The starting design is an 85-residue minibinder that rests two helices and nearby loops against the strands and loops of its target, a VOC domain-containing protein from the Asgard group. All structures and outcomes here are computed predictions, untested in the lab.

Target: MVNKFTSSITFLRAKDLDETSAFYEEILNCPLILDQGSCRIYETSPSGSYLGFCSHTTPSKDPNSVCLTFVVATKKEVDEWHQLLKEKDVPIKNPPVEKDQFKIYNFFAADPNGYTIEIQAFLHPFPPE

Starting design: GKYGYDYQRIFEFGREYLKDLNYEAILELVFNTFGWYGEEEAVEEFLKEIDEELKKATDEKEIKRLKLFKEAAEEVLEEIRKAKQ

A model of the two together, with the target as the first chain:
């Protein structure tokens, strides 16, 4: 396959890399896999997705222009993450809800930089068959 | 609801976490529930559910919260409609 990328990384601006690590590495269990000084890269799934944060630039003035969606296997896991984030005093934006038109179960929260986080389960096989 | 929504979870969240009756916080709750996916019909159902809750409510703080929910839902509905051409 001639035109396939081997990986991708989404980079975002961070206010504080230590605070970002406390959230992504310690609360969300995303291992820090590369420290570049002013940037840190976290593995967000064992299948090889990545998210990077850089502190040498100011955070976005419009954090709601981005939604960072983390997929889990079941509705029960969504509820467990919701409870964990609540216990860790993460700002929860809404309760978990089922959306029949999209066949998902999800909720939204905020990361320490003000970006929107979504924790979601598909209520059908994913990826699609 | 018609599309499987449990609107009571939203009202419960408001009672538990939005005790200060802050409009911006209530607007954020409604936007994050329905706005990311542009769920026009679900917001219309939610407005009907708010009206039903208002008929039942006797607590002054809950009545104030429900009125703020109504205002926020109307704002989110308008934003969804503006985004659709």
């Amino acid at each position: 396959m001639v035109n396939k990328f081997t990986s991708s990384i989404t980079f975002l601006r961070a206010k504080d890399l230590d605070e970002t690590s406390a959230f992504y590495e310690e609360i969300l269990n995303c291992p820090l896999i590369l420290d570049q000084g002013s940037c840190r890269i976290y593995e967000t799934s064992p299948s090889g997705s990545y998210l990077g944060f850089c502190s040498h630039t100011t955070p976005s003035k419009d954090p709601n222009s981005v939604c960072l969606t983390f997929v889990v296997a079941t509705k029960k896991e969504v509820d467990e993450w919701h409870q964990l984030l609540k216990e860790k005093d993460v700002p929860i934006k809404n309760p978990p809800v089922e959306k029949d038109q999209f066949k998902i179960y999800n909720f939204f929260a905020a990361d320490p930089n003000g970006y929107t986080i979504e924790i979601q389960a598909f209520l059908h096989p994913f990826p699609p068959e | 609801g018609k599309y499987g929504y449990d609107y009571q979870r939203i009202f419960e969240f408001g009672r538990e976490y939005l005790k200060d009756l802050n409009y911006e916080a209530i607007l954020e709750l409604v936007f994050n529930t329905f706005g990311w996916y542009g769920e026009e019909e679900a917001v219309e159902e939610f407005l009907k559910e708010i009206d039903e809750e208002l008929k039942k409510a006797t607590d002054e703080k809950e009545i104030k919260r429900l009125k703020l929910f109504k205002e926020a839902a109307e704002e989110v509905l308008e934003e969804i409609r503006k985004a659709k051409q």

The binder's first helix lies along the target's loop from Ile92 to Pro96, and its second helix meets the target's Lys93, Asn94 and Lys99. In the loop that follows, the binder's Trp36 and Tyr37 sit against target side chains including Phe108 and Ile104. Each variant is built on the template, the best design so far.

## Positions 3, 13 and 32

What happens to binding with tyrosine 3 to phenylalanine, phenylalanine 13 to isoleucine and asparagine 32 to glycine? It likely goes down. In the template, Tyr3 hydrogen-bonds through its backbone to the target's Asp100, Phe13 covers target residues Ile92 to Pro95, and Asn32 rests on the target's Lys93 and Phe108. The variant has no reliable placement. Trimming two packing side chains may be responsible, but the changes cannot be separated.

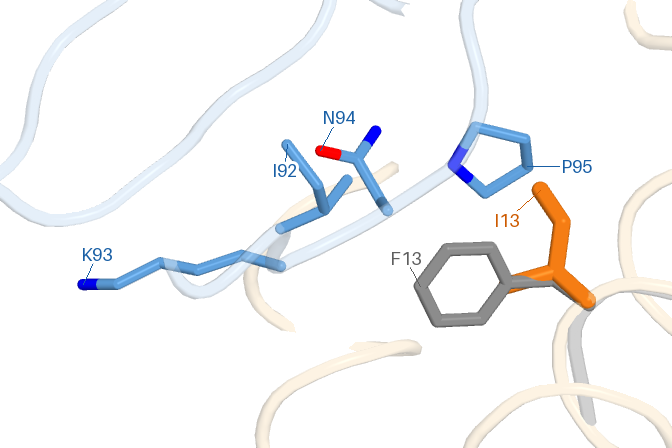
Phenylalanine 13 to isoleucine, laid onto the template's pose, with the old side chain gray, the new one orange and the target's Ile92 to Pro95 blue. Throughout, dashed lines are the polar contacts of just the one model drawn; the description keeps to bonds found in a majority of the models.

## The same sites with other side chains

How does tyrosine 3 to phenylalanine fare alongside phenylalanine 13 to histidine and asparagine 32 to glutamate? It probably underperforms the template, and its position on the target is uncertain. Histidine is more polar than the ring it replaces, and glutamate brings charge near the target's Phe108. Either could hurt.

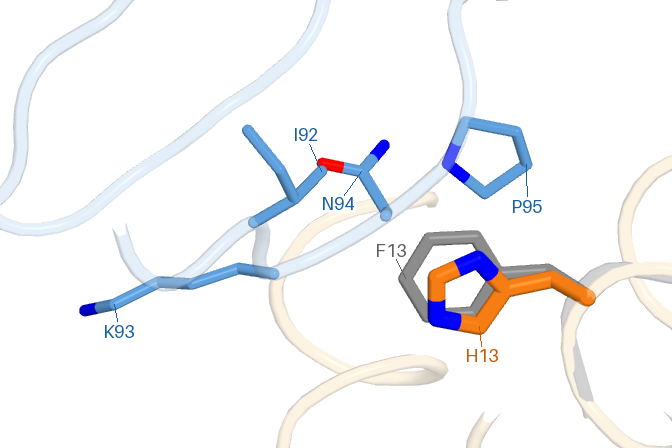
Phenylalanine 13 to histidine, overlaid on the template's pose beside the target's Ile92 to Pro95.

## Valine at 29

Is leucine 29 to valine an improvement? No, it is a predicted step backward. Leu29, on the second helix, lies against the target's Asn94, and with valine no convincing complex emerges. Valine is shorter and less at home in a helix, so it may fit this spot poorly.

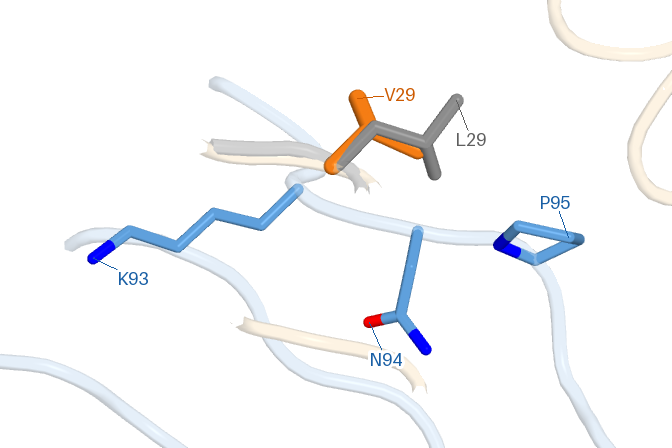
Leucine 29 to valine, overlaid on the template's pose near the target's Lys93, Asn94 and Pro95.

## Positions 28, 32 and 39

Do glutamate 28 to arginine, asparagine 32 to phenylalanine and glutamate 39 to threonine make a poorer binder? Yes, by prediction. The template's Glu28 and Glu39 form salt bridges with the target's Lys93 and Lys99, respectively. The variant removes both acids, adds bulk at 32 and cannot be placed with confidence. Worse charge matching is a plausible cause, though no change is isolated.

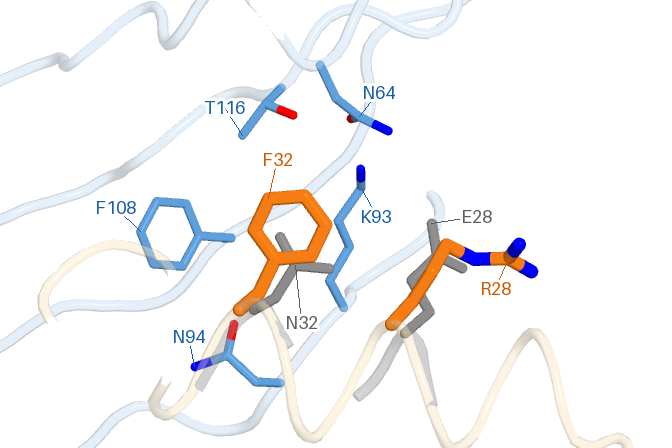
Asparagine 32 to phenylalanine and glutamate 28 to arginine, with the target's Lys93, Asn94 and Phe108.

## Isoleucine at 39

How does glutamate 39 to isoleucine change affinity? It probably lowers it. Besides pairing with the target's Lys99, this loop glutamate leans on the target's Phe102. Isoleucine could offer packing but no charge, and the pose becomes doubtful, which suggests that the salt bridge matters.

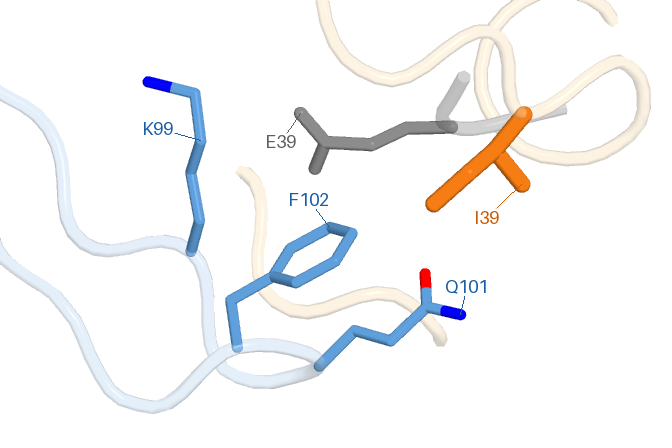
Glutamate 39 to isoleucine, with the target's Lys99, Gln101 and Phe102.

## Aspartate at 32

What does asparagine 32 to aspartate do to binding? It likely weakens it, leaving no dependable pose. Aspartate has nearly the same shape, but a charge may be costly between the target's Phe108 and Lys93, despite the lysine's opposite sign. With glycine and phenylalanine also appearing in losing variants, the site seems to suit a modest, neutral side chain.

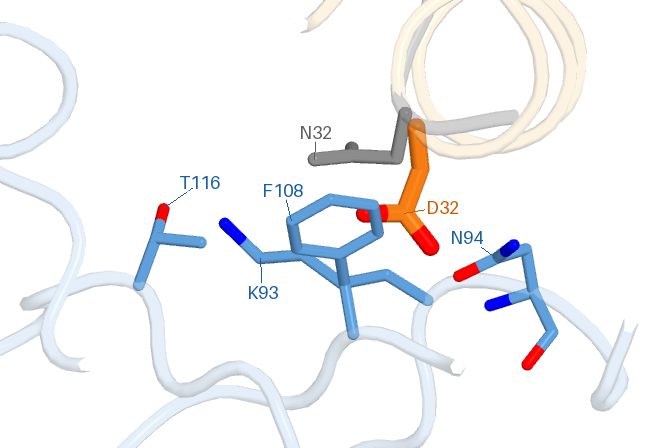
Asparagine 32 to aspartate, overlaid on the template's pose near the target's Lys93 and Phe108.

## Tryptophan at 9

How does arginine 9 to tryptophan compare with the template? It probably does worse. From the first helix, Arg9 runs across the target's Pro95 and hydrogen-bonds to the target's Pro96 backbone and Tyr105. The variant finds no clear seat, perhaps because a rigid ring cannot deliver a hydrogen-bond donor as a long, flexible chain can.

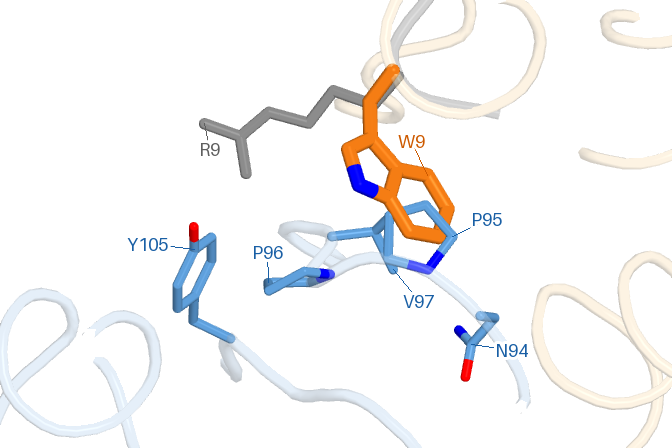
Arginine 9 to tryptophan, overlaid on the template's pose near the target's Pro95, Pro96 and Tyr105.

## Glutamate at 61

Does lysine 61 to glutamate improve on the template? Yes, it is a predicted improvement, and it is carried forward. Neither side chain makes lasting contact with the target from this spot on the fourth helix, so the contacts do not explain the gain.

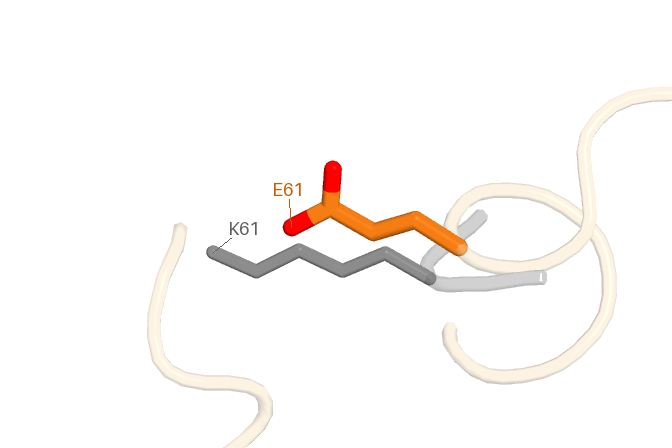
Lysine 61 to glutamate, with no target residue close enough to draw.

## Positions 13, 17 and 36

Is a variant with phenylalanine 13 to isoleucine, tyrosine 17 to aspartate and tryptophan 36 to serine a poorer binder? Yes, it is predicted to be far poorer. In the template, Phe13 covers the target's Ile92, Asn94 and Pro95, Tyr17 touches and hydrogen-bonds to the target's Lys86, and Trp36 spans the target's Asn64, Cys67, Phe108 and Thr116. Without these rings the binder has no settled position. Lost packing surface is the likely reason, but each change's share is unknown.

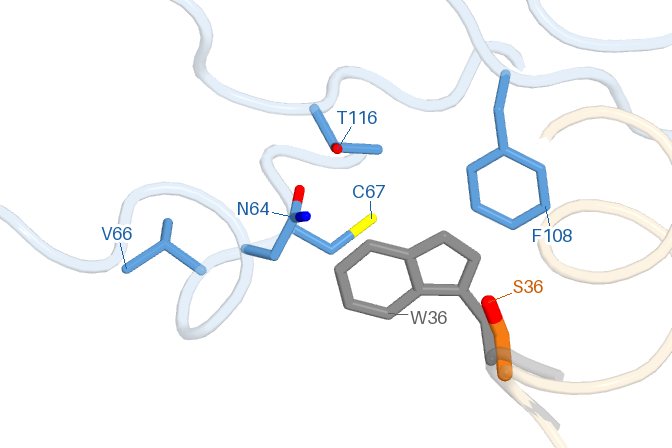
Tryptophan 36 to serine, overlaid on the template's pose among the target's Asn64, Val66, Cys67, Phe108 and Thr116.

## Aspartate at 28

What does glutamate 28 to aspartate do to affinity? It probably leaves it about the same, and the template stays. By now Glu28 only grazes the target's Lys93, and the shorter acid does likewise.

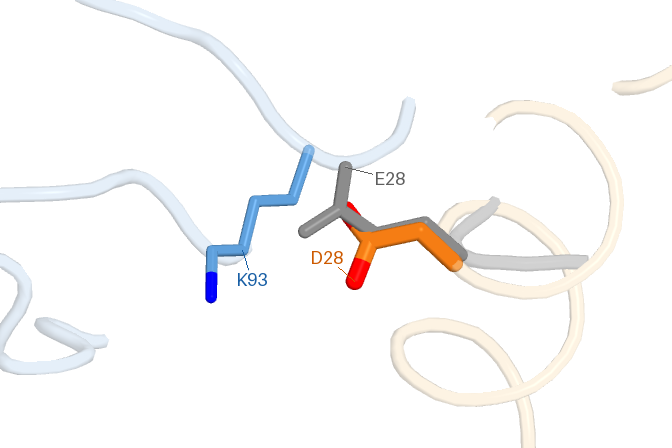
Glutamate 28 to aspartate, with the target's Lys93.

## Phenylalanine at 29

What happens to binding with leucine 29 to phenylalanine? It likely drops sharply. Leucine's contact with the target's Asn94 gives way to an uncertain pose. Since both a smaller and a larger hydrophobic side chain fare worse, the site seems to select for shape.

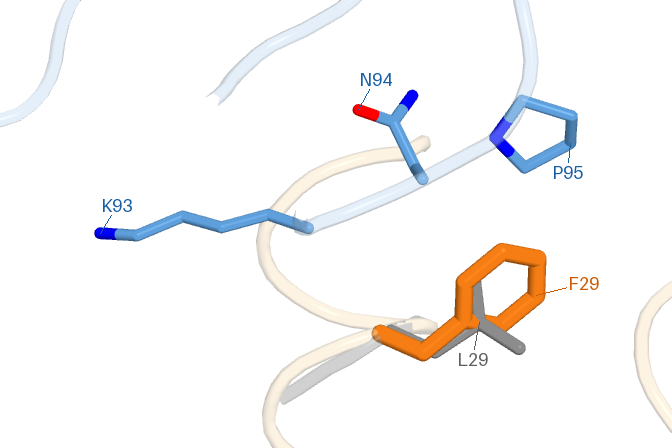
Leucine 29 to phenylalanine, overlaid on the template's pose near the target's Lys93, Asn94 and Pro95.

## Positions 9, 17 and 28

How do arginine 9 to lysine, tyrosine 17 to glutamate and glutamate 28 to aspartate compare with the template? Together they probably outperform it, and all are kept. Lys9 preserves arginine's contacts with the target's Pro95, Pro96 and Tyr105. Glu17 replaces tyrosine's packing and hydrogen bond with a salt bridge to the target's Lys86, and Asp28 now pairs with the target's Lys93. Better charge matching may explain the gain, though Asp28 made little difference alone and the other changes are not tested singly.

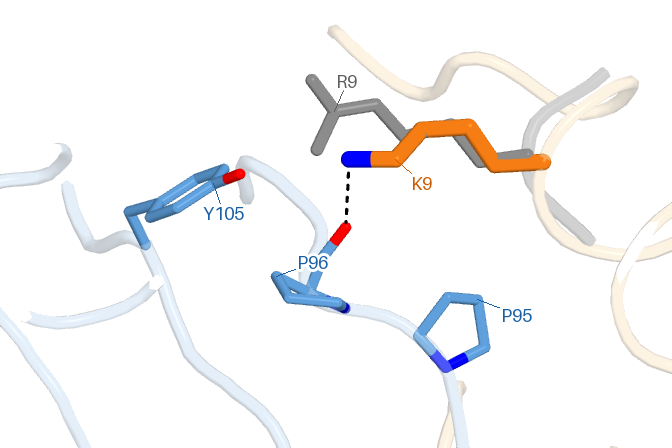
Arginine 9 to lysine, with the target's Pro95, Pro96 and Tyr105.

## Asparagine at 3

Is tyrosine 3 to asparagine an improvement? No, it is predicted to be on par, so the tyrosine stays. The backbone hydrogen bond to the target's Asp100 fades to a glancing touch, suggesting that this loop contact contributes little.

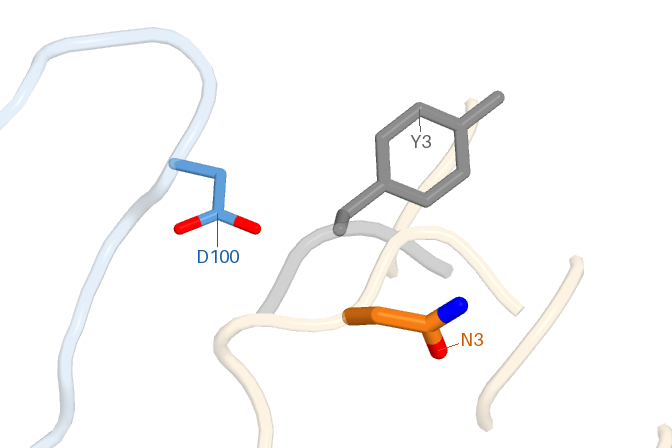
Tyrosine 3 to asparagine, with the target's Asp100.

## Threonine at 5

Does tyrosine 5 to threonine make a poorer binder? No, it is predicted to be a better one, and it becomes the template. Tyr5 lay on the target's Val97 and hydrogen-bonded to the target's Lys99. Thr5 keeps the Val97 contact and instead bonds to the backbone of the target's Glu98, partly through its own backbone. The binder's Tyr37 loses its contact with Lys99. A small, branched side chain may help the loop settle along the target's strand.

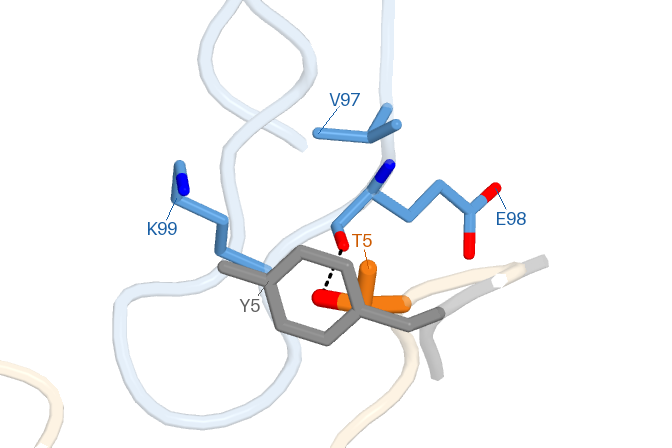
Tyrosine 5 to threonine, with the target's Val97, Glu98 and Lys99.

## Positions 13, 17 and 33

How do phenylalanine 13 to tryptophan, glutamate 17 to glutamine and threonine 33 to arginine change affinity? They probably lower it greatly. Trp13 covers the same target loop as before, but Gln17 loses the salt bridge to the target's Lys86. Arg33 keeps the backbone bond to the target's Lys99 and reaches the target's Val97, yet puts positive charge near that lysine.

The binder's Asp6 also gains contact with Val97, while Thr5 loses it, and the backbone-to-backbone bonds from the binder's Tyr3 and Thr5 disappear. Repulsion, a lost salt bridge and a disturbed loop could all contribute.

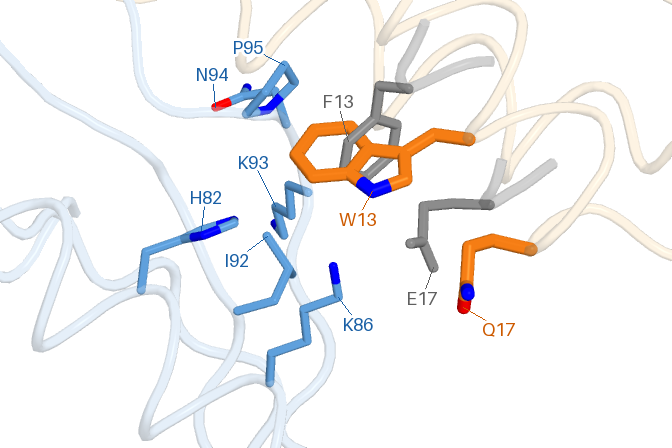
Phenylalanine 13 to tryptophan and glutamate 17 to glutamine, with the target's His82, Lys86 and Ile92 to Pro95.

## Glycine at 41

What happens to binding with glutamate 41 to glycine? It likely goes up, and the change is kept. Neither residue has steady target contact from this position on the third helix, and the binder's Thr5 even loses its backbone-to-backbone bond with the target's Glu98. The contacts leave this gain unexplained.

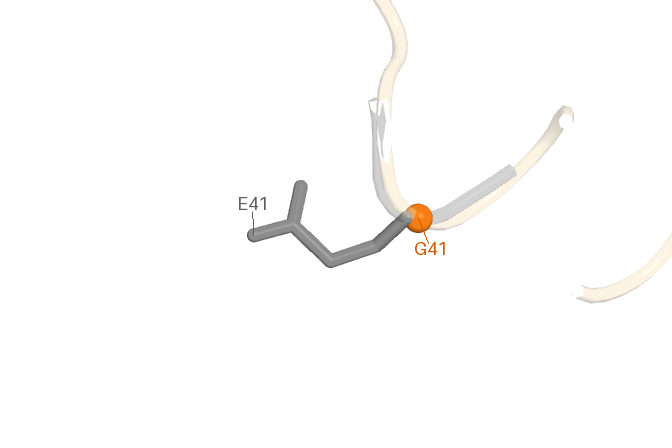
Glutamate 41 to glycine, with no target residue close enough to draw.

## The overall best

That last variant is the best design, predicted to be far better than the start and modelled with a confident interface. It carries Thr5, Lys9, Glu17, Asp28, Gly41 and Glu61.

Final design: GKYGTDYQKIFEFGREELKDLNYEAILDLVFNTFGWYGEEGAVEEFLKEIDEELKKATDEEEIKRLKLFKEAAEEVLEEIRKAKQ

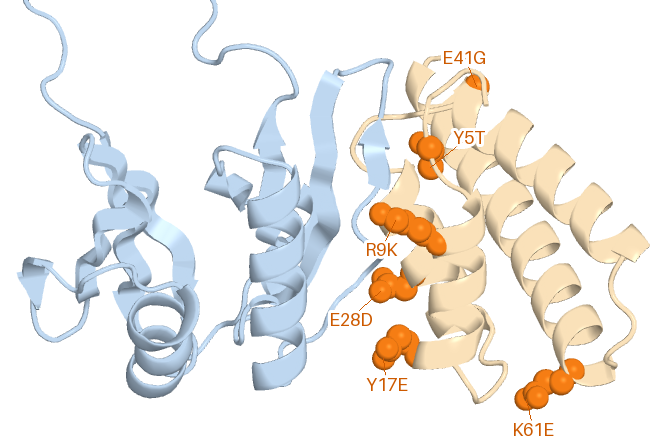
The final complex, with the target pale blue, the binder pale orange and side chains that differ from the start as orange spheres.

## What this target wants

The predictions favor acids at binder positions 17, 28 and 39, facing the target's Lys86, Lys93 and Lys99. They favor threonine at 5 beside the target's strand, and a long, flexible hydrogen-bond donor at 9 to reach the target's Pro96 backbone and Tyr105.

For packing, they favor leucine at binder position 29 and neutral asparagine at 32. The binder's Phe13 and Trp36 make broad contacts, though neither is changed alone. Its Tyr37, never varied, rests on the target's Phe102, Ile104 and Phe108 and hydrogen-bonds to the target's Glu118 and Gln120. Binder position 3 appears more forgiving.

The predictions argue against a bulky ring at binder position 9, resizing 29, an acid at 32 and removing the charge at 39. Less certainly, they also disfavor shrinking the binder's interface aromatics at 13 and 36 or placing positive charge beside the target's lysines.